Researcher: How does a binder grip a surface that mixes acidic side chains, lysines, hydrophobic patches and exposed backbone? That is the problem at this site on UPF0235 protein KDJ64_02150, from Phyllobacteriaceae.

The target is: MTGMPYDISGDEIRLRIRLSPGARKEAIGGTWADEHDRLHLKAAVRAVPEKGLANKALIALLAKRTGVAKSLITLESGSTSRSKTLILPREAAAGIDMLMRESG

The starting minibinder is: QRRRRRRRVSAADAAEFERMLRDAQNNEDGDETLQELMARLLQRFGPRFDALMREAAPGFLRRQFRRLLRDPEFREIYRRAVQ

Folding the sequences together gives this model.
């Protein structure tokens, strides 16, 4: 399966994330396929899985690793789910491509 | 009947709104998400927020704001700020 964990539409991308909250170390990279073979970028954050905290940490990690500002990233769906969808500027795609190829 | 929709932004308001957006987007050490930024702008500008978003914000941010409004908690923040 050679899909991408994101879709491009105009000036934005819709990125699928599989998040592991409460992790010992932050990490982002590699992919995970759900039961429908849809690809997700894997991420882990130290923040506990309380509403909002893990999501905020994920946005910060994505911003740092893709080079786009946190205030340009929003959570589209999955606020209480480990499988999340986020909207980023299209310029983030190159950074995401690099992250999905890392050995995590 | 003459229709006058003068909720036009002042130059001072537009400049402050744009500066706040620029500062939030250029702040590498900032901890502010889009939702937090929008809530802060709503608090600062109240009923003037809608006109400022329409006239001074990029289209990408307007679309992101509309996405935030799908969240009922954020919708309540918006409603209270603009009434």
């Amino acid at each position: 399966m050679t899909g991408m964990p994101y879709d491009i539409s105009g000036d934005e991308i819709r990125l699928r994330i599989r998040l592991s909250p409460g992790a010992r170390k932050e990490a982002i990279g590699g992919t995970w396929a759900d039961e429908h073979d849809r690809l997700h970028l894997k991420a882990a954050v130290r923040a506990v899985p309380e509403k909002g905290l893990a999501n905020k940490a994920l946005i910060a990690l994505l911003a740092k690793r893709t080079g786009v500002a946190k205030s340009l990233i929003t959570l589209e769906s999955g606020s209480t789910s480990r499988s999340k969808t986020l909207i980023l500027p299209r310029e983030a795609a190159a950074g995401i491509d690099m992250l999905m190829r890392e050995s995590g | 009947q003459r229709r006058r929709r003068r909720r036009r932004v002042s130059a001072a308001d537009a400049a402050e709104f744009e500066r706040m957006l620029r500062d939030a987007q250029n702040n590498e050490d900032g901890d502010e998400t889009l939702q937090e930024l929008m809530a802060r702008l709503l608090q600062r500008f109240g009923p003037r927020f809608d006109a400022l978003m329409r006239e001074a914000a990029p289209g990408f941010l307007r679309r992101q704001f509309r996405r935030l409004l799908r969240d009922p908690e954020f919708r309540e923040i918006y409603r209270r700020a603009v009434q």

Modeller: Structures and outcomes here come from computation, not experiment. Each mutant is built on and compared with the baseline, the best binder so far.

Researcher: Take Leu34 to Pro with Gly59 to Ser. In helix 2, Leu34 rests against target Ser71; Gly59, in helix 4, has no lasting contact.

Modeller: Predicted binding is reduced, and the mutant cannot be placed reliably. Proline may distort helix 2, though either swap could be responsible.

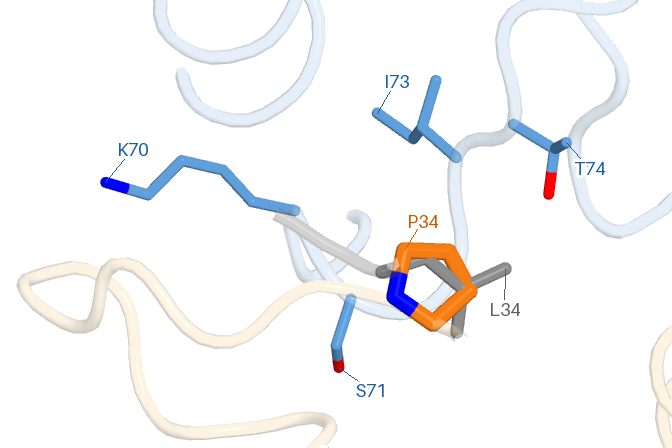
Binder Leu34 to Pro, old side chain gray and new orange, with target Lys70, Ser71 and Thr74 in blue. Each close-up shows one of several predicted models, with close polar atoms joined by dashes; the description keeps to bonds found in a majority of the models.

Researcher: What about Leu34 to Ile, Glu36 to Lys and Leu68 to Arg? Glu36 forms a salt bridge with target Lys56, and Leu68 grazes target Thr74.

Modeller: It comes out behind in the prediction, with no dependable pose. Setting lysine opposite lysine is one plausible cost.

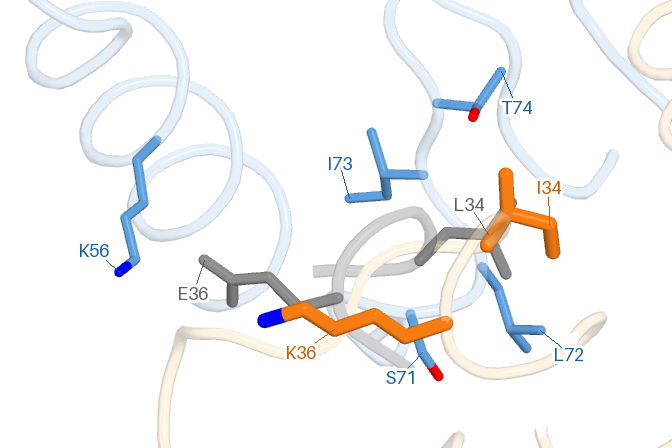
Leu34 to Ile and Glu36 to Lys, with target Lys56 and Ser71.

Researcher: And Gln25 to Pro, Asp31 to Glu and Arg63 to Gln? Gln25 touches target Leu72, Asp31 pairs with target Lys56 and Lys70, and Arg63 with target Asp11 and Glu12.

Modeller: These are predicted to impair binding. Placement is uncertain; proline in helix 1 or the lost positive charge could contribute.

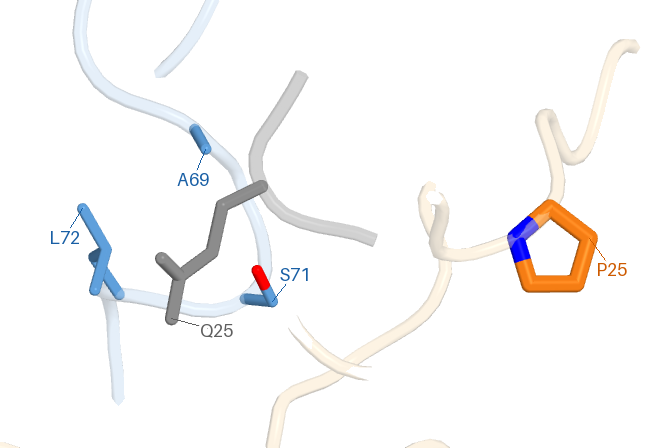
Gln25 to Pro, overlaid on the baseline pose, with target Ala69 and Leu72.

Researcher: Gly30 to Glu with Phe60 to His? The loop glycine makes a backbone hydrogen bond with target Lys70. Phe60, in helix 4, nestles among target Asp11, Glu12, Leu72, Leu88 and Pro89.

Modeller: Binding is less likely, by the model. No clear pose emerges, but polar histidine may suit that partly hydrophobic patch poorly.

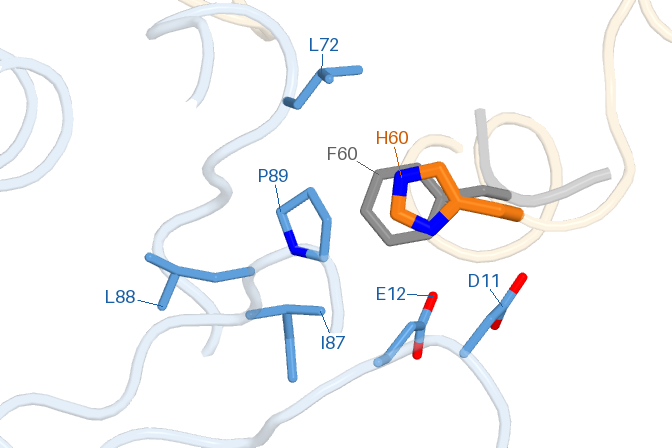
Phe60 to His, with target Leu72, Leu88 and Pro89.

Researcher: Phe60 to Ile at that patch, with Arg70 to Glu? Arg70 pairs with target Glu76.

Modeller: This is predicted to bind more weakly, and its contacts are unresolved. Losing the ring and confronting acid with acid may both hurt.

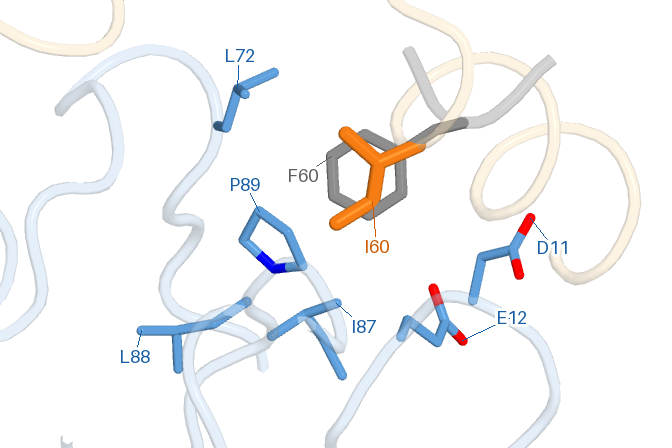
Phe60 to Ile, with target Leu72, Leu88 and Pro89.

Researcher: Leu34 to Ala alone, where leucine meets target Ser71?

Modeller: Predicted binding is greatly improved, making this the baseline. Alanine still touches target Ser71, whose backbone gains hydrogen bonds from binder Gln64 and the backbone of binder Glu32. Binder Asp31 trades its salt bridge to target Lys70 for a backbone hydrogen bond, while Gln64 loses its bond to target Leu72 and its packing against target Ile87. A small, helix-friendly residue probably lets the neighbouring loop settle closer.

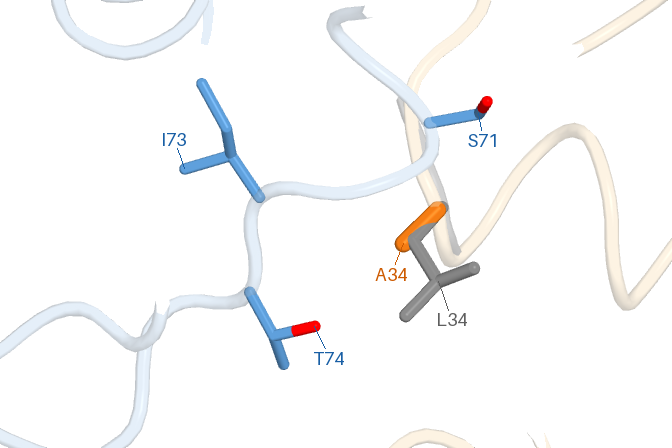
Leu34 to Ala, with target Ser71, Ile73 and Thr74.

Researcher: Thr33 to His, Phe60 to Val and Leu68 to His? Loop residue Thr33 leans on target Lys56; the others have their earlier contacts.

Modeller: The mutant falls far behind in the prediction, without a reliable pose. Valine may underfill the ring's space, but its effect is not isolated.

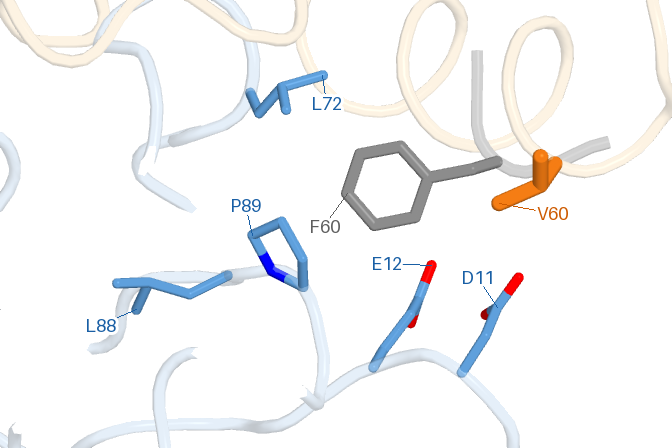
Phe60 to Val, overlaid on the baseline pose, with target Leu72 and Pro89.

Researcher: Ala24 to Leu, in helix 1? Alanine just brushes target Ala69 and Ser71.

Modeller: Predicted binding is reduced. Leucine keeps only a faint touch on Ser71, and the contacts offer little explanation.

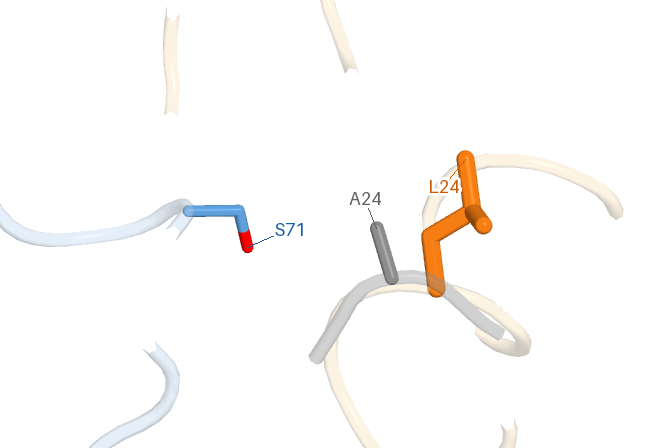
Ala24 to Leu, with target Ser71.

Researcher: Gln25 to Arg, Glu32 to Gln and Arg63 to Tyr? On the target, they meet Leu72, the Ser71 backbone, and the Asp11 and Glu12 pair, respectively.

Modeller: By the model, binding is far less likely. The arrangement is uncertain, though tyrosine cannot replace arginine's salt bridges, a likely cost.

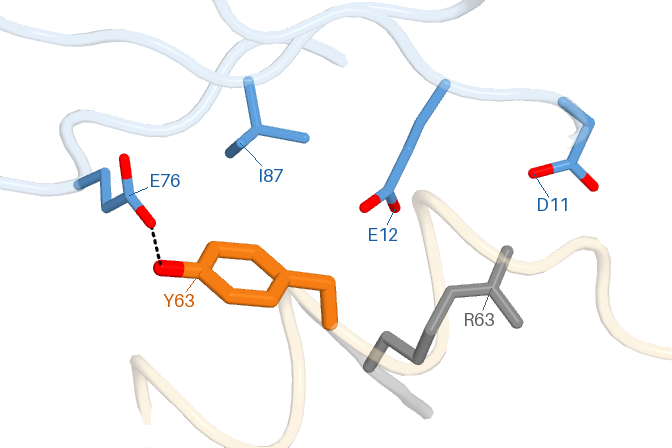
Arg63 to Tyr, with target Asp11 and Glu12.

Researcher: Gln25 to Ala with Glu28 to Pro? Gln25 lies against target Leu72; Glu28, in the loop, has no steady partner.

Modeller: This comes out ahead in the prediction, and both swaps join the baseline. Ala25 keeps the contact, and Pro28 makes no lasting one. Binder Gln64 shifts its hydrogen bond from the backbone of target Ser71 to that of Leu72 and again packs against target Ile87. Proline might stiffen the loop, or alanine steady the helix; neither is isolated.

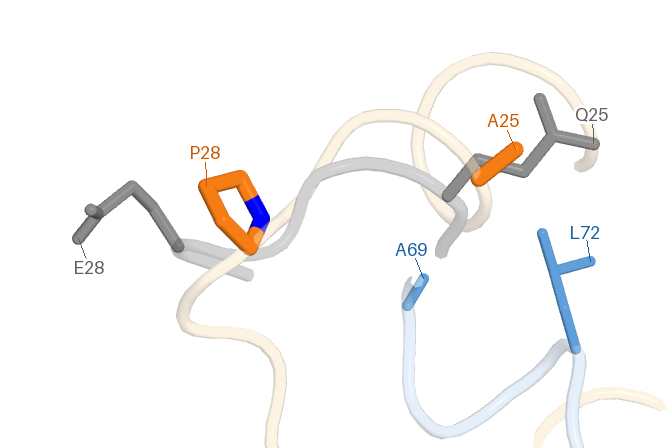
Gln25 to Ala and Glu28 to Pro, with target Ala69 and Leu72.

Researcher: Glu32 to Tyr, Ala34 to Lys and Glu36 to Ala? The first two contact target Ser71, and Glu36 pairs with target Lys56.

Modeller: Predicted binding is sharply reduced, with no trustworthy placement. Lysine may crowd the approach to Ser71, while alanine cannot form the salt bridge.

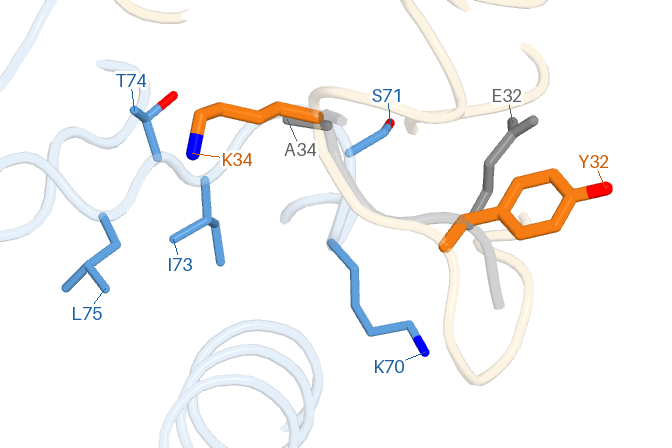
Ala34 to Lys and Glu32 to Tyr, with target Lys70 and Ser71.

Researcher: Gly30 to Trp, Ala34 to Trp and Gln64 to Phe? Gly30 skims target Lys70 and Ala34 meets target Ser71. Gln64 hydrogen-bonds to target Thr74 and the Leu72 backbone.

Modeller: This is predicted to bind much more weakly. Its pose is unresolved, but tryptophan may be too bulky, and phenylalanine lacks glutamine's hydrogen-bonding amide.

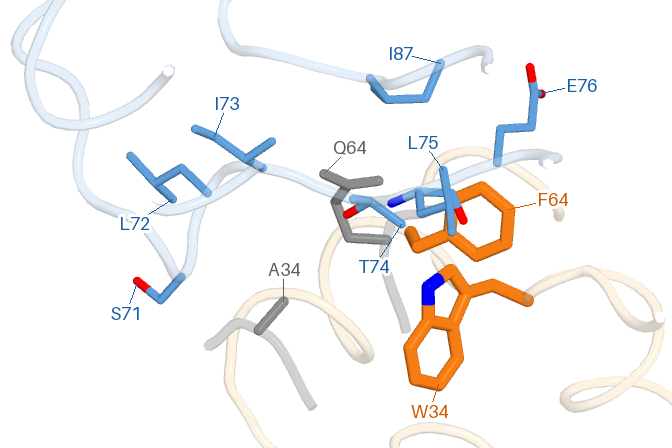
Gln64 to Phe and Ala34 to Trp, with target Ser71, Leu72 and Thr74.

Researcher: Leu37 to Phe, Met38 to Phe and Ala56 to Gly? In helix 2, Leu37 touches target Ser71. Neither Met38 nor Ala56, in helix 3, has a steady target contact.

Modeller: They are predicted to improve binding, and all enter the baseline. Phe37 still meets Ser71, the other two remain without steady partners, and binder Gln64 gains a hydrogen bond to the target Ile87 backbone. Repacking within the binder may help, but no single swap can take the credit.

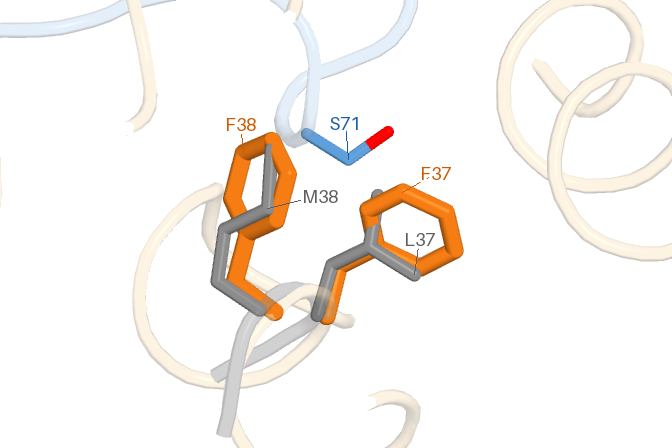
Leu37 to Phe and Met38 to Phe, with target Ser71.

Researcher: Phe60 to Ile by itself? The ring still sits among target Asp11, Glu12, Leu72, Leu88 and Pro89.

Modeller: It comes out far behind in the prediction. Isoleucine reaches only Glu12 and Pro89. Binder Glu32 loses its hydrogen bond to target Ser71, and binder Gln64 those to target Thr74 and Ile87, despite new contacts with target Lys70 and Leu72. The broad ring seems to seat the wider interface.

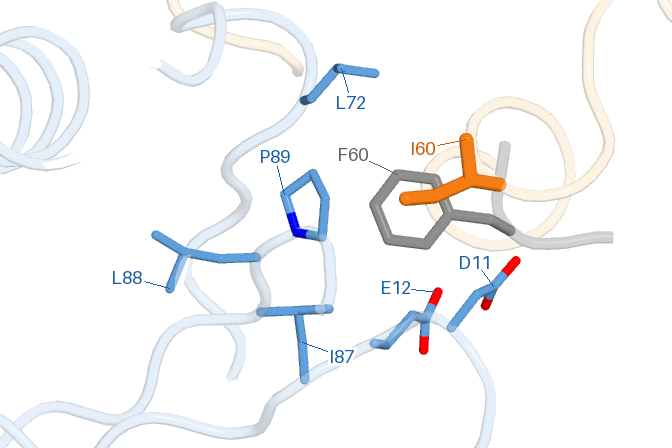
Phe60 to Ile, with target Glu12, Leu72 and Pro89.

Researcher: Ala25 to Tyr, Phe60 to Trp and Arg63 to Ile? Ala25 now only grazes target Ala69 and Leu72; Phe60 and Arg63 keep their partners.

Modeller: Together they are predicted to impair binding severely, leaving no clear pose. Larger rings may not fit, and isoleucine cannot form salt bridges.

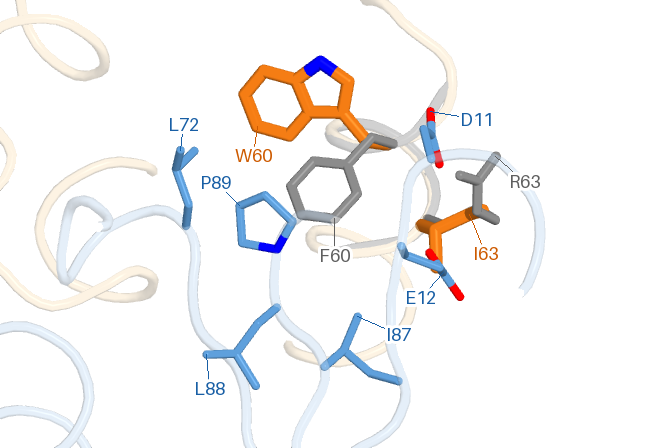
Phe60 to Trp and Arg63 to Ile, overlaid on the baseline pose, with target Asp11, Glu12 and Leu72.

Researcher: Phe60 to Ala alone, at the same patch?

Modeller: Predicted binding is greatly reduced, and placement becomes unreliable. A methyl group presumably leaves most of the ring's space empty.

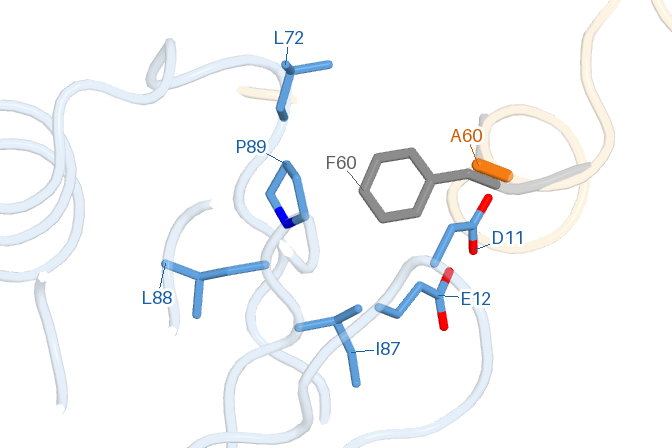
Phe60 to Ala, with target Leu72, Leu88 and Pro89.

Researcher: Ala25 to Pro with Phe60 to Val, both beside target Leu72?

Modeller: This is far less likely to bind, by the model. Contacts are uncertain; a disturbed helix 1 may compound the missing ring.

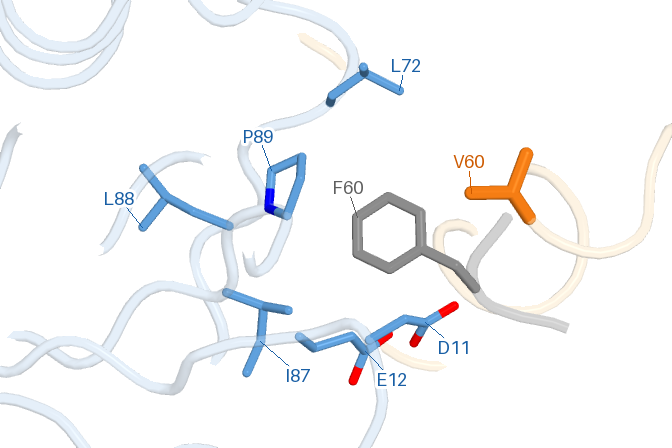
Phe60 to Val, with target Leu72, Leu88 and Pro89.

Researcher: Which design is best overall?

Modeller: The one carrying Gln25 to Ala, Glu28 to Pro, Leu34 to Ala, Leu37 to Phe, Met38 to Phe and Ala56 to Gly. It is far ahead of the start in the prediction, with a confidently modelled interface.

Its sequence is: QRRRRRRRVSAADAAEFERMLRDAANNPDGDETAQEFFARLLQRFGPRFDALMREGAPGFLRRQFRRLLRDPEFREIYRRAVQ

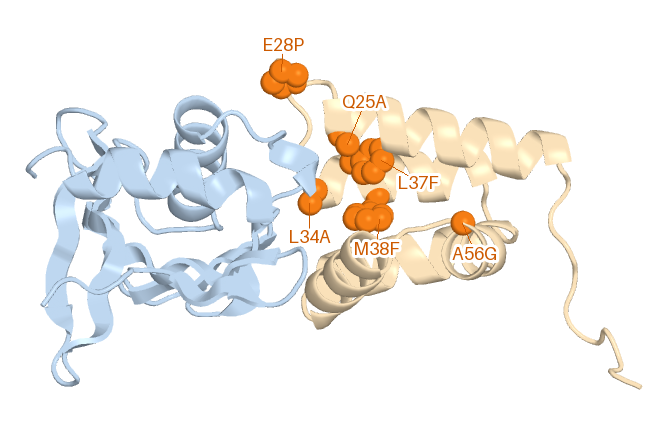
The final complex, target pale blue and binder pale orange, with side chains that differ from the start as orange spheres.

Researcher: So what does this target want from a binder?

Modeller: Most clearly, the predictions favor phenylalanine at binder position 60, against target Leu72, Leu88 and Pro89, and a small alanine at 34, beside target Ser71. The binder's Gln64 amide bonds to target Thr74 and nearby backbone, while its Asp31 and Glu32 make backbone hydrogen bonds with target Lys70 and Ser71. Charges are complementary: binder Arg63 and Arg67 face the target's Asp11 and Glu12 patch, and binder Glu36 faces target Lys56. Ala25 and Phe37 in the binder are favored only alongside their companion swaps.

Avoid shrinking binder Phe60 or putting leucine at 24. Bulk at 34, helical prolines and broken charge pairs also look unfavorable, though that evidence comes mostly from combined swaps.